The target is a bacterial carrier domain-containing protein: MHDKLVLLFADELDVDPATLNDASSPDTVDSWDSLAAMRLVAAIETVFSVSLSARDVMRMRTIGIAREVLQAKGADI

The starting nanobody, numbered sequentially along its chain: QLQLVESGGGLVQAGGSMRLSCAASRNITNYVVGWHRQAPGKQRELVAKIYGRIEIYADSVKGRFTISRDNTKNTVYLQMNSLKVEDTAVYYCAAVDKFTGQQYWGQGTQVTVSS

Structure prediction before any mutation:
Amino acid sequence: MHDKLVLLFADELDVDPATLNDASSPDTVDSWDSLAAMRLVAAIETVFSVSLSARDVMRMRTIGIAREVLQAKGADI
Amino acid sequence: QLQLVESGGGLVQAGGSMRLSCAASRNITNYVVGWHRQAPGKQRELVAKIYGRIEIYADSVKGRFTISRDNTKNTVYLQMNSLKVEDTAVYYCAAVDKFTGQQYWGQGTQVTVSS
Repeated sequence: MHDKLVLLFADELDVDPATLNDASSPDTVDSWDSLAAMRLVAAIETVFSVSLSARDVMRMRTIGIAREVLQAKGADI
Repeated sequence: QLQLVESGGGLVQAGGSMRLSCAASRNITNYVVGWHRQAPGKQRELVAKIYGRIEIYADSVKGRFTISRDNTKNTVYLQMNSLKVEDTAVYYCAAVDKFTGQQYWGQGTQVTVSS
């Protein structure tokens, strides 16, 4: 069973969630291009009801870092 | 403009089950769709929401309520099991456009759980 954040990434990147982990990044996932990154930010903000700053977005180079950012903002992950 | 229509509410005995439906006027792929409820004298609270395969539930309903969607019918469902008197409220369907943040709300449907 996959956590909510992995499922969100899998949905937006159109990949099997079993292929994703906290180390997944644009370098390891071919579909994680600049347009997908924009979709990921929008989906994260809406699904988890958070606001991501430009600094937050620049830090989010992996799913694991995205998890850290969202946990710091109190998201229900 | 997105329109949302709830149905399925009514009177049910405690321990019973009920399914709510929220029919959307167009495709809901880009929306976070969910259910909120408001009991008399209380603030409206999130019950559950769904986006893609992601389901989020309030702690008070986890294990008892299930949200689901049928994208071919542009419809979101709330299956409510093991209902308690405390679940009595007006239940509202809401959708949030993930790109704009625009919110759309249905008119609400009354759920009354009697002991």

Every structure and outcome here is a computed prediction, and none comes from an experiment.

## Val32 in CDR1

Q: What does the binder mutation Val32Tyr do?

A: It is predicted to diminish binding. Valine rests against the target's Thr46 and Val47, whereas the tyrosine variant cannot be placed reliably. The ring may be too bulky for this spot.

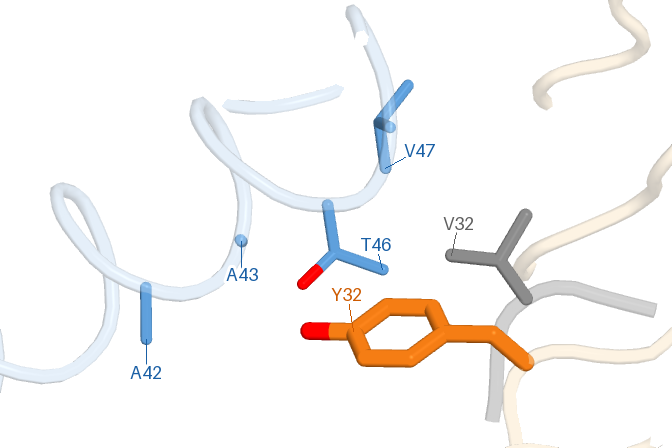
Val32Tyr, with the old side chain in gray, the new one in orange, and target Ala42, Ala43, Thr46 and Val47 in blue. These views use one predicted model apiece and draw its polar contacts as dashes; the text counts only contacts that most of the models share.

## A ring at position 54

Q: How does Ile54Tyr fare in CDR2?

A: Predicted affinity is far lower. Isoleucine nestles against Lys4, Leu7 and Leu8 on a target helix, and with tyrosine no dependable binding arrangement emerges. This largely greasy patch probably lacks room for the ring.

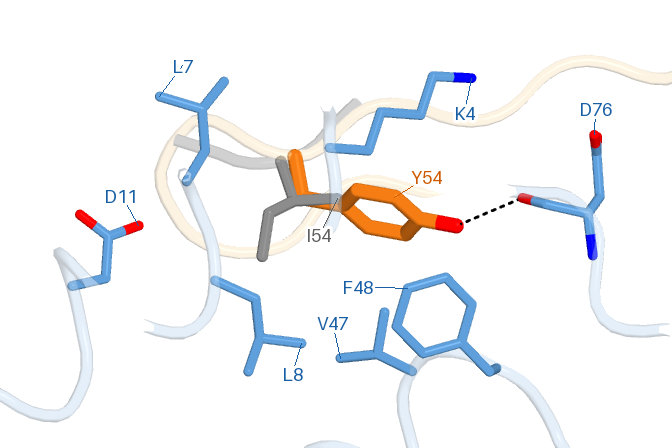
Ile54Tyr beside target Lys4, Leu7, Leu8 and Val47.

## An amide at position 96

Q: What happens with Val96Gln in CDR3?

A: Predicted binding is about the same, so the baseline stands. Both side chains lean on target Thr46, and a new contact between binder Arg53 and target Leu7 brings no evident benefit.

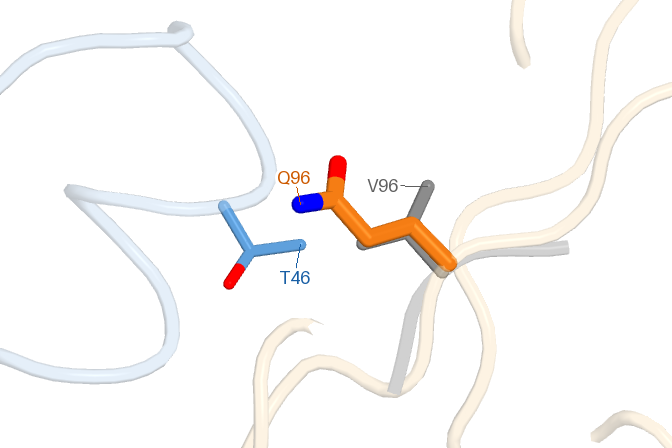
Val96Gln next to target Thr46.

## An amide at position 98

Q: And Lys98Asn, further along CDR3?

A: The modelled interface improves, and this variant becomes the baseline. Lysine's salt bridge to target Glu12 is lost, but asparagine still touches Ala43 and hydrogen-bonds to Thr46. Binder Lys49 also gains a hydrogen bond to the target's Thr46 backbone, and binder Arg53 meets target Leu7. This adjusted fit may outweigh the missing charge pair.

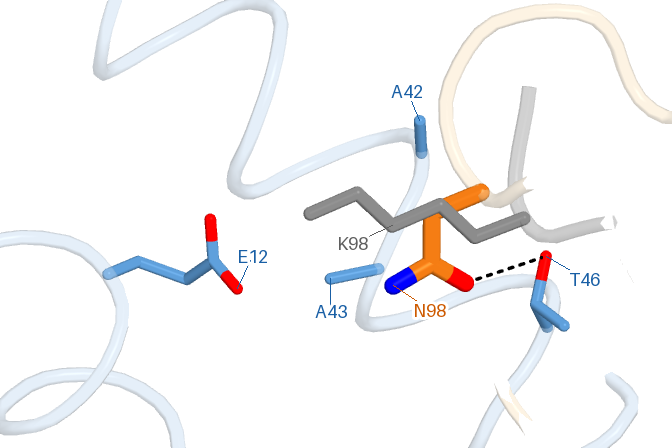
Lys98Asn among target Glu12, Ala42, Ala43 and Thr46.

## A shorter side chain at position 54

Q: What does Ile54Val do in the design carrying Asn98?

A: It underperforms in silico by a wide margin. Isoleucine lies against target Lys4, Leu7 and Leu8, while the valine variant has no trustworthy bound model. The contacts do not explain so large an effect from one carbon.

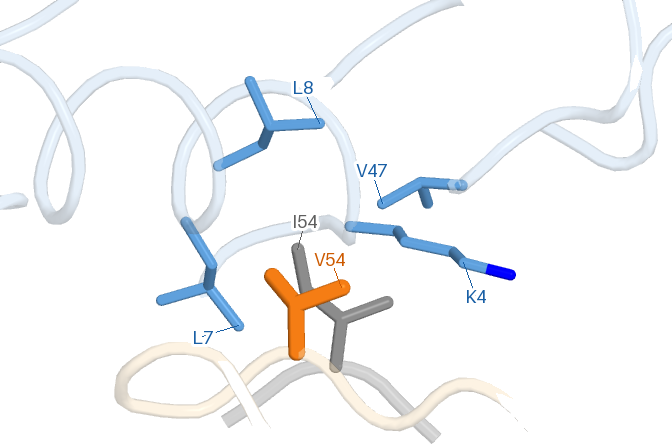
Ile54Val with target Lys4, Leu7, Leu8 and Val47.

## The hydroxyl of Tyr51

Q: How does the binder respond to Tyr51Phe in CDR2?

A: The modelled interface deteriorates sharply. Tyrosine hydrogen-bonds to target Glu12 and presses against Glu12 and Val47; with phenylalanine, the binder's placement is uncertain. Since only the hydroxyl is removed, its bond to the carboxylate is probably an important anchor.

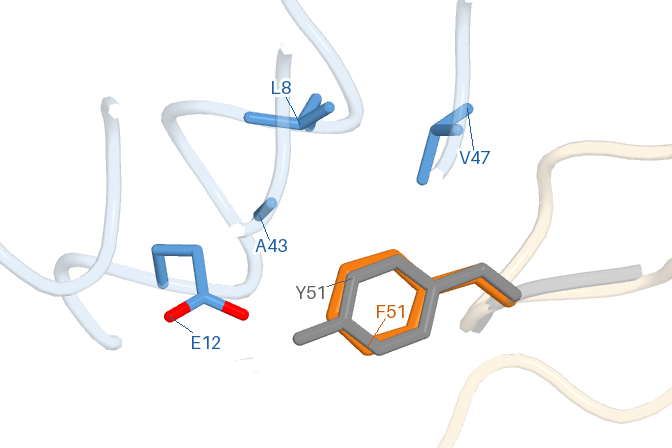
Tyr51Phe near target Leu8, Glu12, Ala43 and Val47.

## A flexible chain at position 99

Q: What comes of Phe99Met in CDR3?

A: Predicted affinity hardly moves, and Phe99 stays. The baseline's ring touches target Met38, whereas methionine touches Arg39, and binder Arg53 loses contact with target Pro17. Neither arrangement seems preferred.

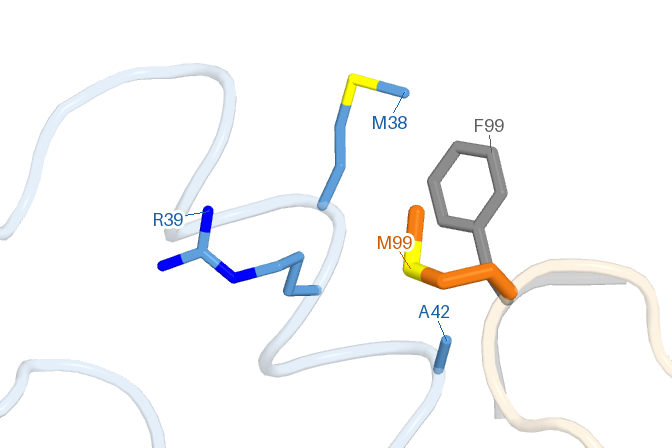
Phe99Met alongside target Met38, Arg39 and Ala42.

## An amide at position 56

Q: What is the effect of Ile56Asn in CDR2?

A: This mutation is predicted to diminish binding. Isoleucine covers target Val47 and Phe48. Asparagine instead hydrogen-bonds to target Lys4 and the Val47 backbone, and the backbone of binder Glu55 also bonds to Lys4. Because polar groups give up bonds to water on binding, these gains may not repay the lost hydrophobic contact.

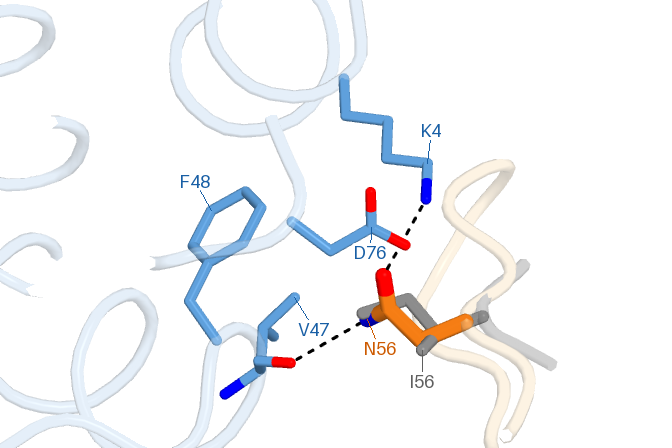
Ile56Asn facing target Lys4, Val47, Phe48 and Asp76.

## A hydroxyl at position 99

Q: How does Phe99Tyr compare with the baseline?

A: The two perform alike in silico, and the mutation is not kept. Phenylalanine's contact with target Met38 disappears, and tyrosine finds no lasting partner, suggesting that this contact contributes little.

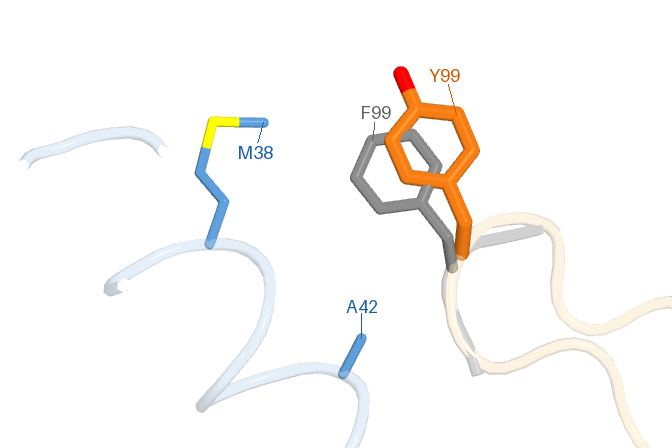
Phe99Tyr near target Met38 and Ala42.

## Histidine at position 56

Q: What about Ile56His?

A: Predicted affinity is much lower. Where isoleucine sits snugly on target Val47 and Phe48, histidine leaves the complex without a convincing model. Taken with the asparagine result, this suggests that the patch prefers a nonpolar partner.

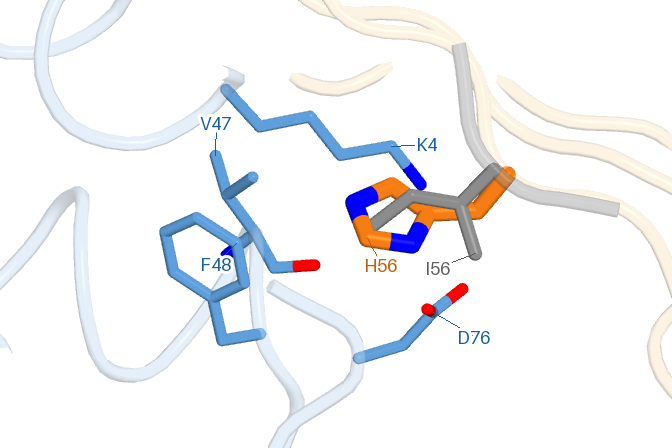
Ile56His with target Lys4, Val47, Phe48 and Asp76.

## Three neighbors in CDR3

Q: What happens when Val96Thr, Asp97Tyr and Asn98Lys arrive together?

A: The combination is predicted to boost binding, and all three enter the baseline. Thr96 keeps valine's contact with target Thr46, and Tyr97 grazes the same residue, where aspartate had no stable partner. Lys98 restores the salt bridge to target Glu12, lies against Ala43 and Thr46, and bonds to Thr46 through its own backbone.

Elsewhere, binder Phe99 reaches target Arg39, while binder Lys49 loses its bond to the Thr46 backbone. No single mutation can take the credit, especially as asparagine outperformed lysine in silico with the earlier neighbors.

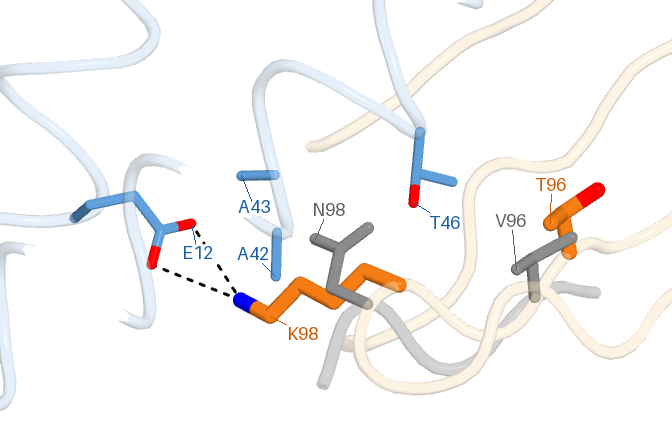
Asn98Lys and Val96Thr beside target Glu12, Ala42, Ala43 and Thr46.

## Position 54 with the new CDR3

Q: What does Ile54Val do on this baseline?

A: Predicted affinity is higher this time, and Val54 is carried forward. Valine keeps isoleucine's contacts with target Lys4, Leu7 and Leu8. Binder Arg53 now also rests against target Asp11, and binder Lys98 against target Ala42. The same mutation was strongly disfavored before, so the altered CDR3 may seat the binder in a way that suits the smaller side chain.

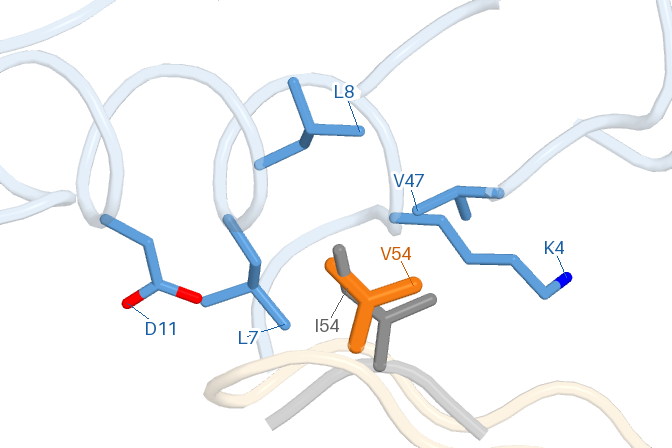
Ile54Val among target Lys4, Leu7, Leu8, Asp11 and Val47.

## Histidine at position 98

Q: How does Lys98His fare?

A: It falls far short of the baseline in silico. Histidine retains the contacts with target Ala43 and Thr46, including the backbone hydrogen bond, but loses Ala42 and the Glu12 salt bridge. Those losses may matter here, although asparagine managed without the bridge earlier. Unlike that variant, this one gains nothing elsewhere in exchange.

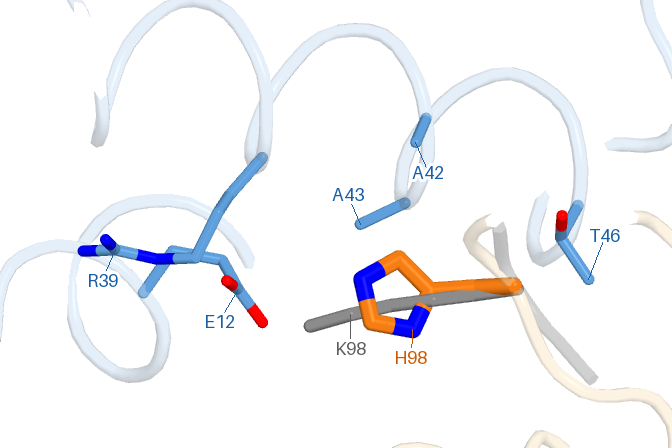
Lys98His with target Glu12, Ala42, Ala43 and Thr46.

## A charge at position 96

Q: What follows from Thr96Arg?

A: Predicted binding is essentially unchanged, so Thr96 remains. Arginine touches target Thr46, as threonine, valine and glutamine do. The position appears tolerant of both size and charge.

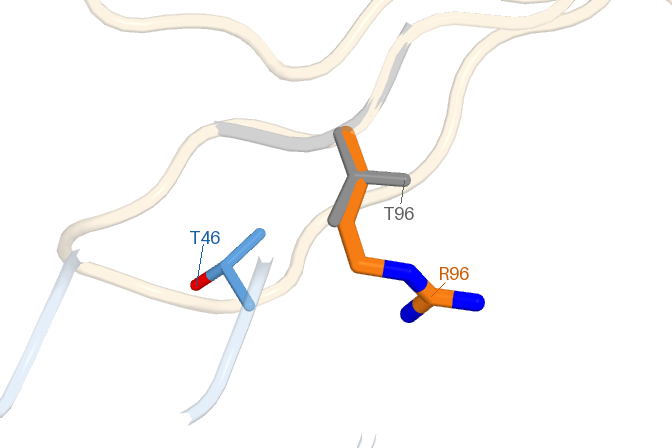
Thr96Arg next to target Thr46.

## Three positions across CDR2

Q: What do Tyr51Val, Arg53Thr and Tyr57Trp do together?

A: They are predicted to diminish binding greatly, and no reliable complex emerges. In the baseline, Tyr51 hydrogen-bonds to target Glu12, Arg53 forms a salt bridge with target Asp11 and touches Pro17, and Tyr57 only brushes target Asp76. Removing the side chains that engage Asp11 and Glu12 is a plausible cause, but the mutations' effects cannot be separated.

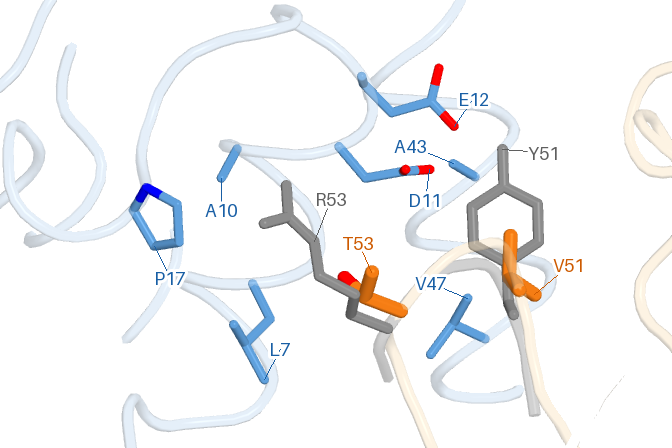
Tyr51Val and Arg53Thr near target Asp11, Glu12, Pro17, Ala43 and Val47.

## A charge at position 51

Q: What is the result of Tyr51Arg?

A: The modelled interface deteriorates severely. Tyrosine bonds to target Glu12 while lying against Glu12, Ala43 and Val47. Arginine could in principle pair with the glutamate, yet this variant cannot be positioned with confidence. The site seems to need both the ring and its hydroxyl.

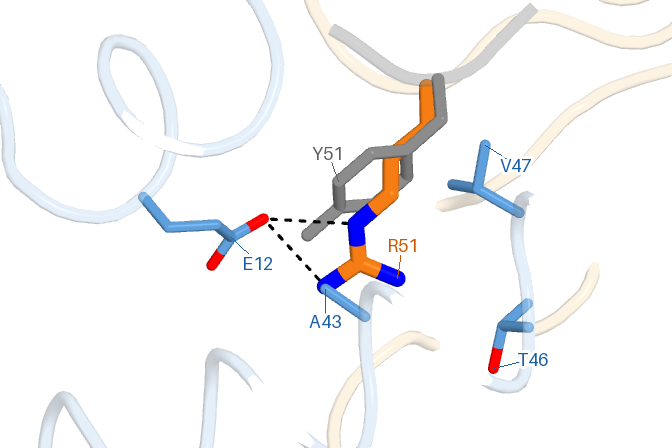
Tyr51Arg facing target Glu12, Ala43, Thr46 and Val47.

## Nonpolar residues in CDR2 and CDR3

Q: How do Glu55Ile, Ile56Phe and Thr96Ile perform as a set?

A: Predicted affinity is about level, and none is adopted. Ile55 skims target Lys4 as glutamate does, and Ile96 keeps the contact with target Thr46. Phe56 preserves isoleucine's contacts with target Lys4, Val47 and Phe48 and adds Asp76. That fits a nonpolar preference at position 56, though the mutations could be offsetting one another.

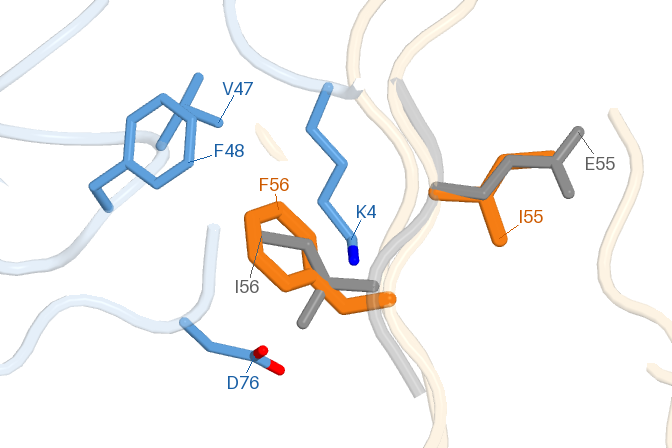
Ile56Phe and Glu55Ile beside target Lys4, Val47, Phe48 and Asp76.

## What this target wants

The best design carries Ile54Val, Val96Thr and Asp97Tyr, with lysine at position 98 as in the start. It far outperforms the starting nanobody in silico, and its interface is modelled with confidence.

Its sequence: QLQLVESGGGLVQAGGSMRLSCAASRNITNYVVGWHRQAPGKQRELVAKIYGRVEIYADSVKGRFTISRDNTKNTVYLQMNSLKVEDTAVYYCAATYKFTGQQYWGQGTQVTVSS

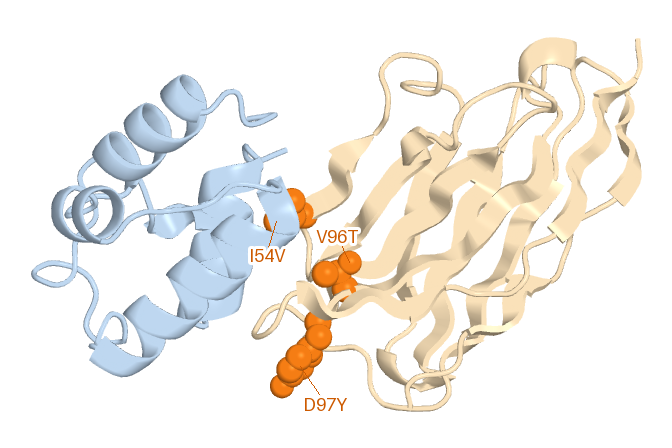
The whole final complex, with the target in pale blue, the binder in pale orange, and side chains that differ from the start as orange spheres.

The predictions favor a binder that engages the target's acidic Asp11 and Glu12 while covering the nonpolar helix surfaces nearby. On the binder, that means tyrosine at 51 to hydrogen-bond with Glu12 and, in the final CDR3, lysine at 98 to pair with the same residue. Asparagine is favored at 98 in the earlier loop. Binder Arg53 pairs with target Asp11, and binder Lys49 bonds to target Ser49 and the Val47 backbone, though neither is tested alone.

For the nonpolar surfaces, the models favor compact valine at binder position 32, an aliphatic residue at 54 against target Leu7 and Leu8, and a hydrophobic one at 56 over target Val47 and Phe48. Whether 54 is better as valine or isoleucine depends on CDR3, so the loops are best judged together. Binder positions 96 and 99 are more forgiving.

The predictions argue against tyrosine at 32 or 54, polar side chains at 56, histidine at 98, and replacing Tyr51, even with phenylalanine.